# Interface mutations in an antibody Fv designed against a plasmid stabilization protein

Target, a plasmid stabilization protein from Pseudomonadota: MTRARFTREARAEFLAQTAYYETLRKGLGARFRAEIEQAAQLAATFPLHGRPGPASTRSRLVADFPFKLVYAQADFGILIHAVAGDHQLPEYWLGRVRRNGT

Starting antibody Fv: VH: QVQLVQSGAEVKKPGASVKVSCKASGYTSKFDPNNWMRQAPGQGLEWMGWIFLGDGEATYADKFQGRVTFTLDTSISTAYMELSRLRSDDTAVYYCARPDPGSAPPGLGKWGQGTLVTVSS VL: DVVMTQSPLSLPVTLGQPASISCRSSQSLQKYLGVTFLHWYLQKPGQSPQLLIYLIEFRAWGVPDRFSGSGSGTDFTLKISRVEAEDVGVYYCMQFLQGRLTFGQGTKLEIK

Predicted starting complex, target first:
């Protein structure tokens, strides 16, 4: 019922980072993908557990990797706007929320 | 944001070695590589290799294999590049660079200020 | 190693006019998951290089939308729809294949 969907920009971030990690170390990309998918599942299941952020977004840390999922609630579940570095400033992705959200 | 600060300019004679430091402040990740590039005066960028922050394993460009060594001191968040048996054509600005988190795949979005190494007799 | 060949190496442009820079690789750059690690950098006079375009087509943070990238396989293009004075510098394409990076020779863009 509830689903996690990635925006075009967030999907590109996810796929490229997965491919990049796999190029650096065999199996590292697969580990990263697994942790992203698990974080997305948890965020879709428990959307209010994410840390609140600007523009009605929330974020959830990705286990073992220095990334967070930035998401907002949607009719189908959650829409993930960014696969952002832990310490990335909101200005990096805020424009995406206006273009892709609501 | 990560910031990369490199050691100061060096003047060396042919046959010597140089060791350039690259200190990271702010955010760092064990999964990010530290890349080293150089740029001779009036020339383009040349990749020298990278070191993986997670295990300290380095990959060297073929041209520099056997002359360059990358090391890490994780206790002070510093990467090092040592180039040995210097020649006059090693005169260049040396850069460290790392991925910028959230850019995919990390283009080298964070660059040090550069370290001029001059090799002259 | 993959060789990246840029064209032209020198690009004088009238202010406000479009510019186009070509980058060709010695082998296909398409990789795992269909991702192509082809990036563009701008080095303004006296500065460190800055990332402009990543993964062929995506603008880095803060890059104006007059910059666009395209291409596939071995042929890639950076376009500037309307050149401004701040666009002066040397443009580099860069590839990341099999854990190794190579830069093109650079294209020096100047206002004529």
């Amino acid at each position: 019922m509830t689903r996690a969907r990635f925006t075009r920009e967030a999907r590109a971030e996810f796929l490229a980072q997965t491919a990049y990690y796999e190029t650096l170390r065999k199996g590292l990309g697969a580990r990263f993908r697994a942790e992203i998918e698990q974080a997305a599942q948890l965020a879709a299941t428990f959307p209010l557990h994410g840390r609140p952020g600007p523009a009605s977004t929330r974020s959830r840390l990705v286990a073992d990797f220095p990334f967070k999922l930035v998401y907002a609630q949607a009719d189908f579940g959650i829409l993930i706007h960014a696969v952002a570095g832990d310490h990335q400033l909101p200005e990096y992705w805020l424009g995406r929320v206006r273009r892709n959200g609501t | 944001q990560v910031q990369l600060v490199q050691s100061g300019a060096e003047v060396k004679k042919p046959g010597a070695s140089v060791k350039v430091s690259c200190k990271a402040s702010g955010y760092t990740s064990k999964f990010d590589p530290n890349n080293w590039m150089r740029q001779a005066p009036g020339q383009g960028l040349e990749w020298m290799g990278w070191i993986f922050l997670g295990d300290g394993e380095a990959t060297y460009a073929d041209k520099f294999q056997g002359r360059v060594t990358f090391t890490l001191d994780t206790s002070i968040s510093t990467a090092y590049m040592e180039l040995s048996r210097l020649r006059s054509d090693d005169t260049a600005v040396y850069y460290c660079a790392r991925p910028d988190p959230g850019s995919a795949p990390p283009g080298l979005g964070k660059w040090g200020q550069g370290t001029l190494v001059t090799v002259s007799s | 190693d993959v060789v990246m060949t840029q064209s032209p190496l020198s690009l004088p442009v009238t202010l406000g006019q479009p510019a186009s820079i070509s980058c060709r690789s010695s082998q296909s750059l398409q990789k795992y998951l269909g991702v192509t690690f082809l990036h563009w950098y701008l080095q303004k006079p006296g500065q460190s290089p800055q990332l402009l375009i990543y993964l062929i087509e995506f603008r880095a943070w803060g890059v104006p939308d007059r910059f666009s990238g395209s291409g596939s396989g071995t042929d890639f293009t950076l376009k500037i729809s309307r050149v401004e004075a701040e666009d002066v510098g040397v443009y580099y394409c860069m590839q990341f294949l099999q854990g190794r990076l190579t830069f093109g020779q650079g294209t020096k863009l100047e206002i004529k």

The site centred on a target helix bearing Ala16, Ala19, Tyr20, Tyr21 and Leu24, followed by Arg25, Leu28 and Arg31. It extended to Asp64–Phe67 and Gly85–Tyr92. Antibody residues carry the prefix H: (heavy) or L: (light), target residues carry none, and numbering is sequential along each chain.

All structures and binding effects here were predicted by a model, not measured. Each mutant was made from and compared with the working design, the best design up to that point.

## The central helix and its borders

The mutations H:p.Phe31Tyr and H:p.Pro33Val altered CDR-H1, where the phenylalanine lay against Tyr21, Leu28 and Phe65, and the proline against Tyr20 and Leu24. By the model, this mutant was more likely to bind, and it became the working design. H:Tyr31 kept the ring's contacts and added a hydrogen bond to Arg31, while H:Val33 touched Leu24. A hydroxyl at the polar edge of a hydrophobic patch plausibly helped, though neither mutation was tested alone.

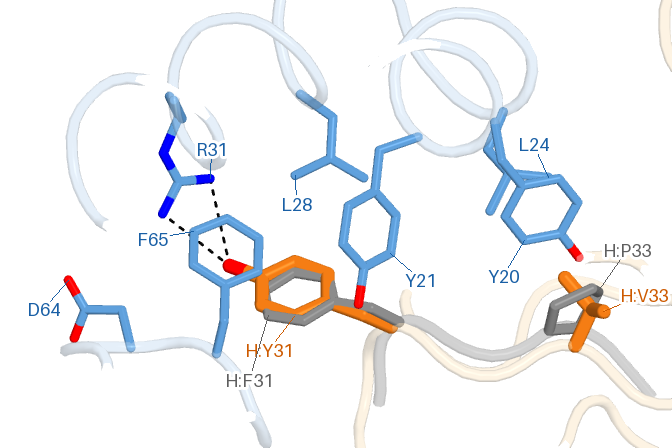
H:p.Phe31Tyr and H:p.Pro33Val (old side chains gray, new orange) with target Tyr20, Tyr21, Leu24, Leu28, Arg31 and Phe65 (blue). Dashes in these pictures mark polar contacts in a single prediction; a bond that most other predictions lack is treated as absent in the text.

H:p.Glu57Asp shortened an acid that grazed Arg25, and L:p.Leu33Ile reshaped a side chain resting on Thr18. Predicted binding was about the same, and the working design stood. H:Asp57 formed a salt bridge with Arg25, while L:Ile33 only brushed Leu15.

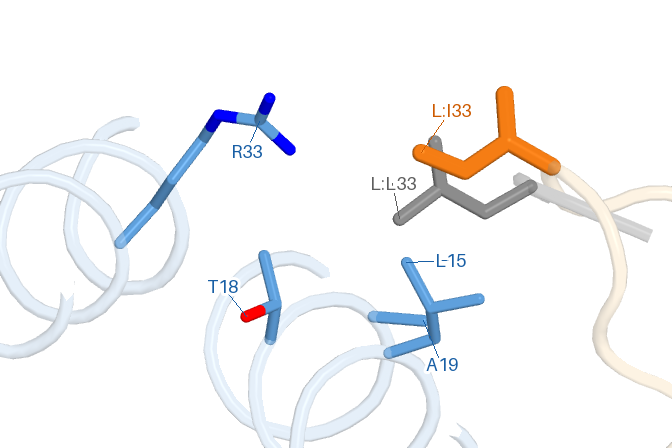
L:p.Leu33Ile with target Leu15, Thr18 and Ala19.

H:p.Tyr27Gln removed a ring from Pro66 and His87, while L:p.Leu33Phe enlarged the leucine on Thr18. The model found the mutant about as likely to bind, and it was set aside. H:Gln27 hydrogen-bonded to Asp86 and His87, and L:Phe33 covered Thr18 and Ala19. Polar contacts apparently could substitute for ring packing near His87.

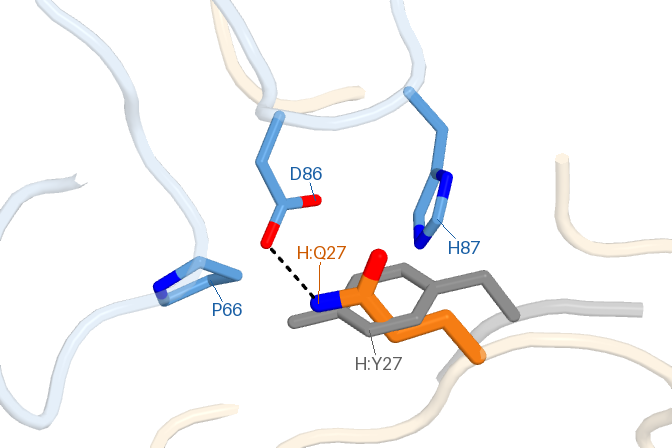
H:p.Tyr27Gln with target Pro66, Asp86 and His87.

H:p.Ser29Ile replaced a serine touching Pro66, and L:p.Phe96Tyr added a hydroxyl to a ring on Tyr20 and Thr23. The prediction hardly moved, and neither was kept. L:Tyr96 retained its packing and hydrogen-bonded to Thr23, but H:Ile29 made no lasting contact and nearby CDR-H1 residues lost some packing, perhaps cancelling the gain.

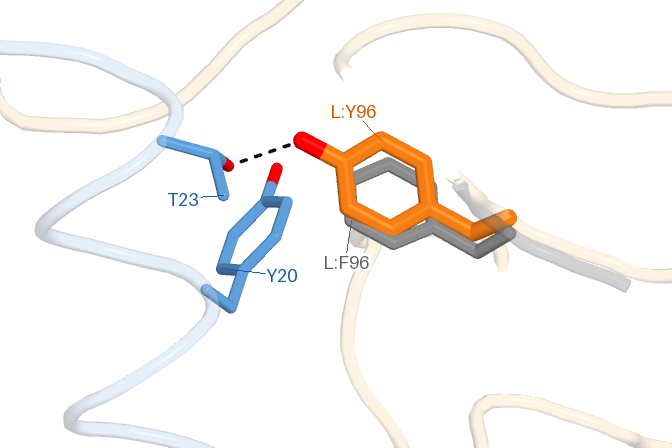
L:p.Phe96Tyr with target Tyr20 and Thr23.

H:p.Phe52Gln removed a ring from Leu24 and Arg25, and the framework mutation L:p.Tyr54Ile replaced a hydrogen-bond partner of Arg96. Binding was about equally likely in the model, so the working design remained. H:Gln52 only skimmed Leu24 and L:Ile54 had no stable contact, suggesting that neither original interaction was essential.

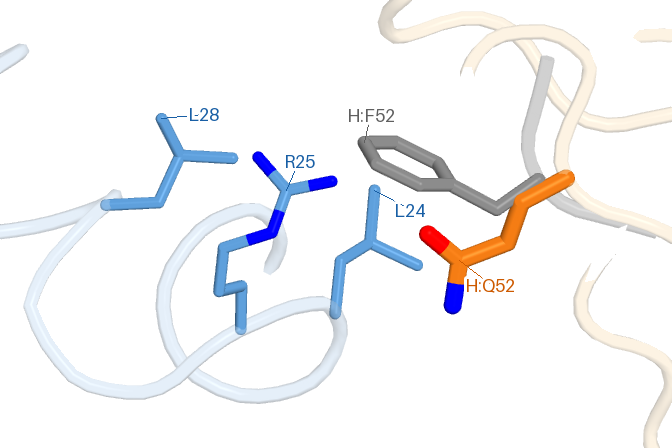
H:p.Phe52Gln with target Leu24, Arg25 and Leu28.

## Around Tyr20, Leu24 and Arg25

H:p.Val33Phe enlarged the residue on Leu24, and H:p.Gly102Val added a side chain where glycine lightly met Gln88 and Tyr92. This mutant was less likely to bind, by the model, and was dropped. H:Phe33 reached Tyr21 and Leu24, and H:Val102 lay against Gln88, but H:Phe52 lost Leu24. Added bulk at either position may have displaced neighbouring packing.

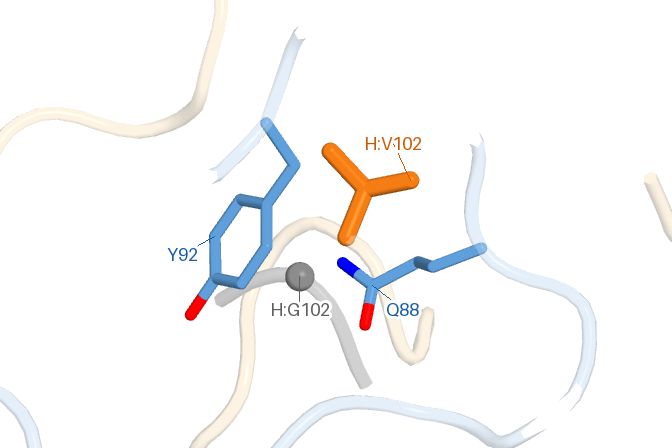
H:p.Gly102Val with target Gln88 and Tyr92.

H:p.Glu57Asp, at the fringe of Arg25, was paired with H:p.Pro106Ala, at a proline on Tyr20. The modelled likelihood of binding held level, and neither was retained. Alanine still contacted Tyr20. The aspartate again bridged to Arg25 without evident benefit, possibly because H:Asp55 already paired with that charge.

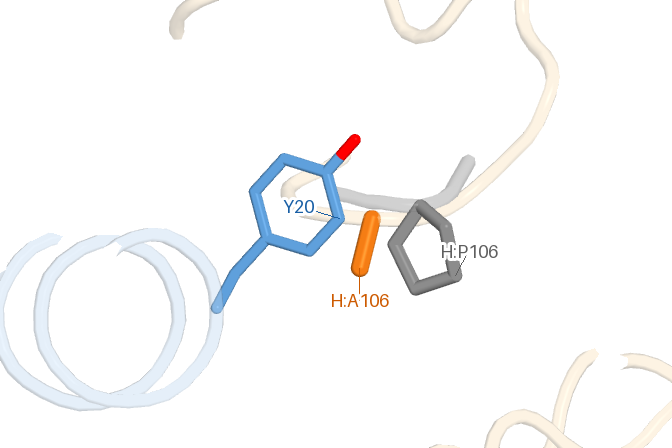
H:p.Pro106Ala with target Tyr20.

H:p.Val33Trp replaced the valine on Leu24, and L:p.Phe37Lys replaced a ring spanning Ala16, Ala19 and Tyr20. The model rated this mutant far less likely to bind, and it was discarded. H:Trp33 packed against and hydrogen-bonded to Tyr20, but H:Pro105 lost that residue and L:Lys37 touched only Ala19. Crowding by tryptophan, a charge on a nonpolar surface, or both could have been responsible.

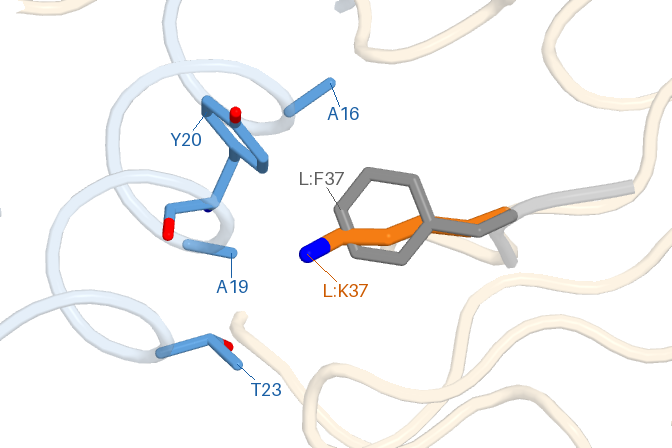
L:p.Phe37Lys with target Ala16, Ala19, Tyr20 and Thr23.

H:p.Tyr27Phe took the hydroxyl from the ring on Pro66 and His87, and H:p.Asp55Met replaced the acid paired with Arg25. Predicted binding changed little, leaving the working design in place. H:Phe27 kept His87, and H:Met55 lay along Arg25, where nonpolar packing may have compensated for the salt bridge.

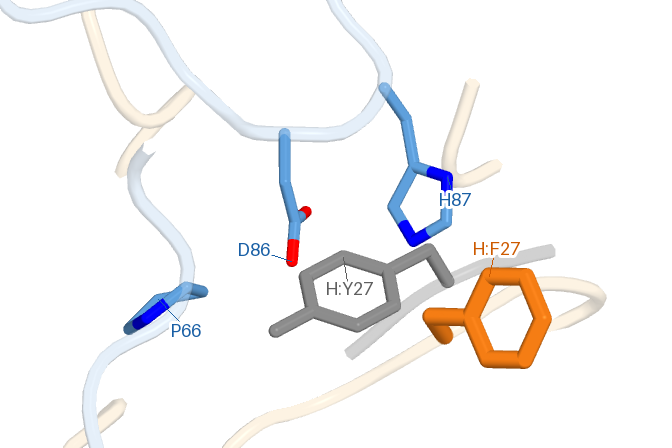
H:p.Tyr27Phe with target Pro66, Asp86 and His87.

H:p.Glu57Gly removed the acid grazing Arg25, and H:p.Pro105Val replaced a proline seated on Ala16, Gln17 and Tyr20. The mutant was about as likely to bind, by the model, and was not adopted. H:Gly57 remained marginal, H:Val105 lost the proline's packing, and H:Ala104 gained Glu13. The contacts did not clearly explain this tolerance.

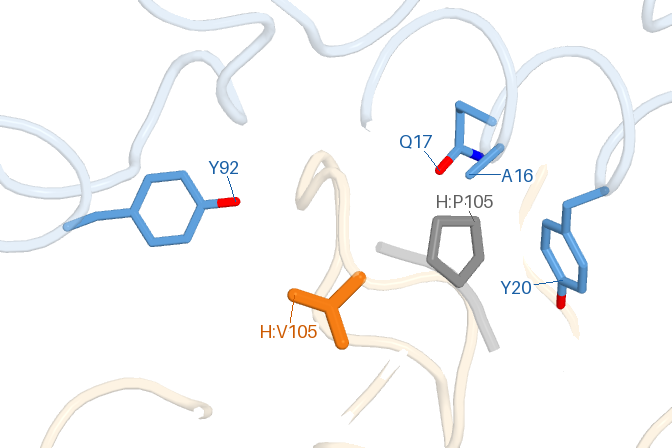
H:p.Pro105Val with target Ala16, Gln17 and Tyr20.

## The rim near Tyr92, Arg8 and Asp64

H:p.Ser103Leu changed a serine just reaching Tyr92, and L:p.Trp61Lys changed a tryptophan lying on Glu91 and Tyr92. The model registered little difference, and neither was carried forward. Both new side chains made only glancing contacts, so the tryptophan's packing seemed dispensable.

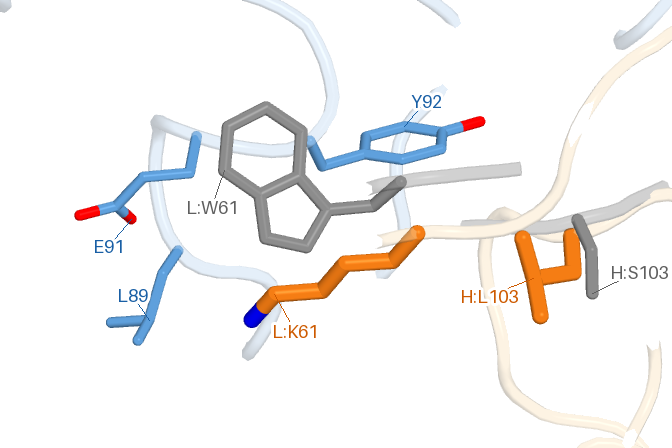
L:p.Trp61Lys and H:p.Ser103Leu with target Leu89, Glu91 and Tyr92.

H:p.Gly54Leu altered a position without stable target contact, and L:p.Phe58Asn removed a ring from Arg8, Glu9 and Ala12. Binding became more likely in the model, and both entered the working design. Neither new residue held the target. Elsewhere, H:Tyr27 hydrogen-bonded to Asp86, while Asp64 gained a salt bridge from H:Lys30 and a hydrogen bond from H:Tyr31. The Fv may have settled differently, but local contacts did not explain the improvement.

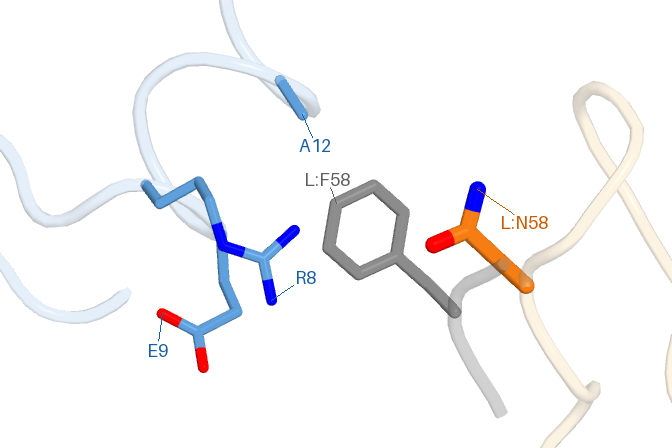
L:p.Phe58Asn with target Arg8, Glu9 and Ala12.

H:p.Ser29Phe and H:p.Pro101Ser replaced residues resting on Pro66 and Phe67, respectively. The model judged binding less likely, and the pair was rejected. H:Phe29 spread over Asp64, Phe65 and Pro66, while H:Ser101 made only faint contacts. The recently gained polar bonds to Asp64 and Asp86 disappeared, perhaps because the ring intruded or CDR-H3 loosened.

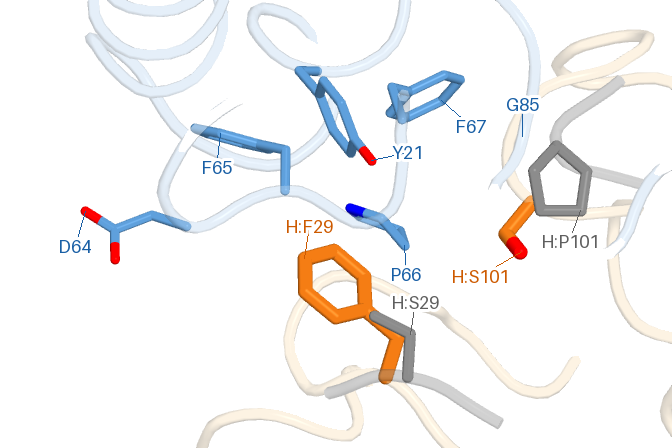
H:p.Ser29Phe and H:p.Pro101Ser with target Asp64, Phe65, Pro66 and Phe67.

H:p.Lys30Arg exchanged the base paired with Asp64, and H:p.Ala104Gly trimmed a residue with no persistent contact. The mutant was more likely to bind, by the model, and became the working design. H:Arg30 kept the salt bridge despite the nearby positive charge of Arg31. H:Gly104 stayed clear of the target, but the H:Gly102 backbone gained a hydrogen bond to Gln88. Arginine's broader charged group or glycine's backbone freedom could have contributed.

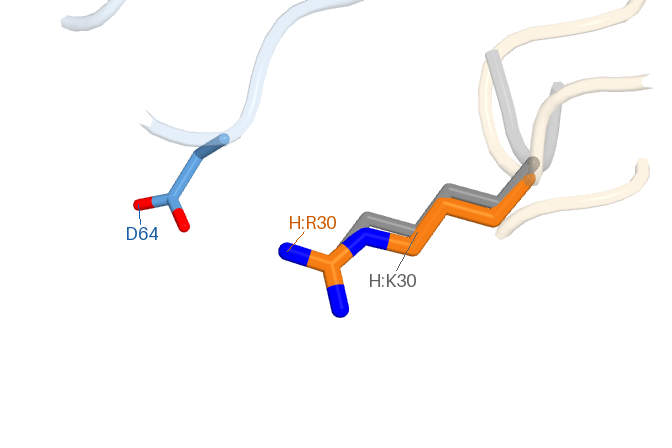
H:p.Lys30Arg with target Asp64.

## The light-chain loops and CDR-H3

L:p.Tyr32Phe changed a ring on Ala19, and L:p.Phe37Asn replaced one on Ala19 and Tyr20. The predicted likelihood of binding fell, so the working design was retained. L:Phe32 touched Ala19 and Glu22, whereas L:Asn37 disengaged, and the backbone bond to Gln88 was lost. Together with the earlier lysine mutant, this suggested a need for nonpolar packing by L:Phe37, although neither mutant isolated it.

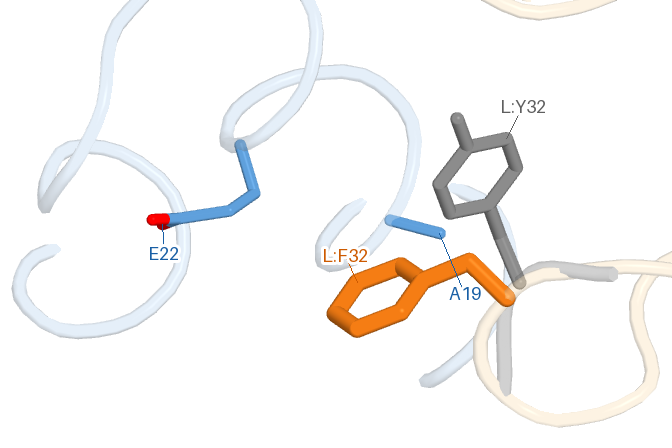
L:p.Tyr32Phe with target Ala19 and Glu22.

H:p.Pro101Ala replaced the proline on Phe67, and H:p.Gly102Ser replaced the glycine bonded to Gln88. The model gave about the same prospect of binding, and neither was kept. H:Ser102 only brushed Gln88, but the H:Ala101 backbone took over the hydrogen bond, probably compensating.

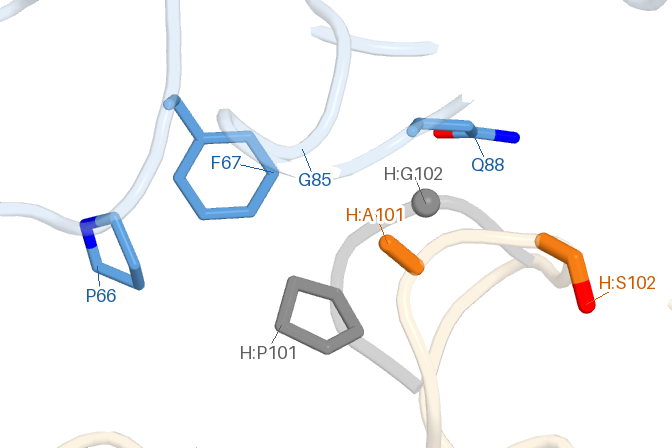
H:p.Pro101Ala and H:p.Gly102Ser with target Phe67, Gly85 and Gln88.

H:p.Asp100Pro, at a residue lacking stable target contact, accompanied H:p.Gly102Ser at the Gln88 partner. By the model this mutant was less likely to bind, and it was set aside. H:Ser102 now met Tyr20, and H:Pro105 lost Ala16 and Gln17. Since the serine had been tolerated in another pairing, a loop distorted by proline was the likelier cause.

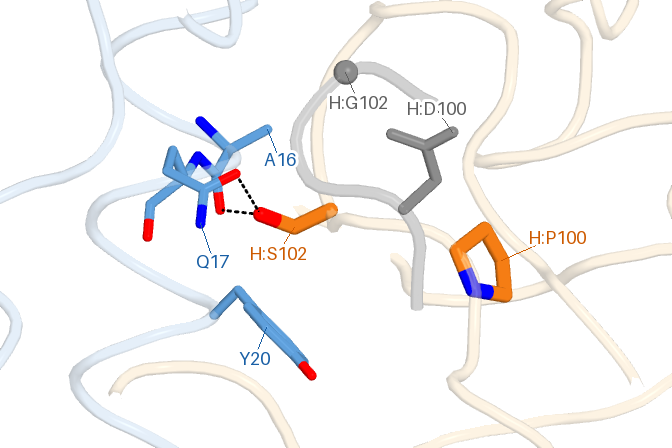
H:p.Gly102Ser and H:p.Asp100Pro with target Ala16, Gln17 and Tyr20, the old binder superimposed on the new pose.

H:p.Pro101Ala, at the Phe67 contact, was combined with L:p.Glu57Ser, at an acid with no lasting target partner. Predicted binding was essentially unchanged, as was the working design. H:Ala101 lightly touched Phe67, Gly85 and Gln88, and L:Ser57 remained unengaged, again suggesting that alanine could stand in for this proline.

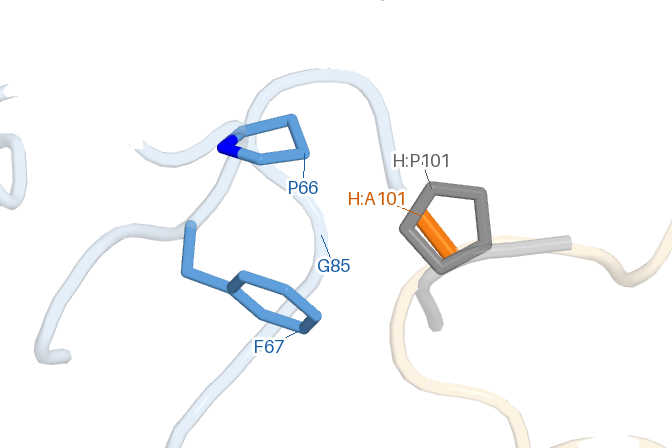
H:p.Pro101Ala with target Pro66, Phe67 and Gly85.

## The whole interface

The best design carried H:p.Lys30Arg, H:p.Phe31Tyr, H:p.Pro33Val, H:p.Gly54Leu, H:p.Ala104Gly and L:p.Phe58Asn. By the model, it was far more likely to bind than the starting Fv, and its interface was predicted with confidence.

Its sequence was: VH: QVQLVQSGAEVKKPGASVKVSCKASGYTSRYDVNNWMRQAPGQGLEWMGWIFLLDGEATYADKFQGRVTFTLDTSISTAYMELSRLRSDDTAVYYCARPDPGSGPPGLGKWGQGTLVTVSS VL: DVVMTQSPLSLPVTLGQPASISCRSSQSLQKYLGVTFLHWYLQKPGQSPQLLIYLIENRAWGVPDRFSGSGSGTDFTLKISRVEAEDVGVYYCMQFLQGRLTFGQGTKLEIK

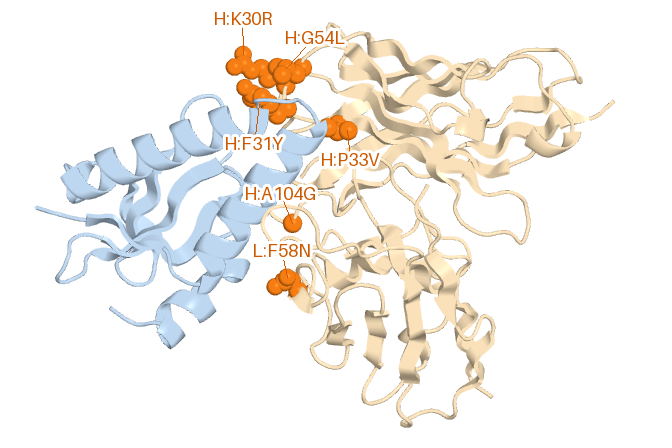
The final complex, with the target pale blue, the binder pale orange and side chains differing from the start as orange spheres.

The predictions favored nonpolar coverage of the central helix: L:Phe37 on Ala19 and Tyr20, an aromatic ring at L:96, and compact H:Val33 on Leu24. H:Tyr31 joined packing on Tyr21, Leu28 and Phe65 with a hydrogen bond to Arg31. Around this core, the favored design paired H:Arg30 with Asp64 and the CDR-H3 backbone with Gln88. H:Leu54, H:Gly104 and L:Asn58 made no stable contact, and because mutations came in pairs, their individual value remained uncertain.

Tested replacements at H:27, H:52, H:55, H:57, L:33 and L:61 made little predicted difference, even when they added contacts. The predictions disfavored mutants with a large aromatic at H:33, a polar or charged residue at L:37, proline at H:100, or H:Phe29 combined with H:Ser101.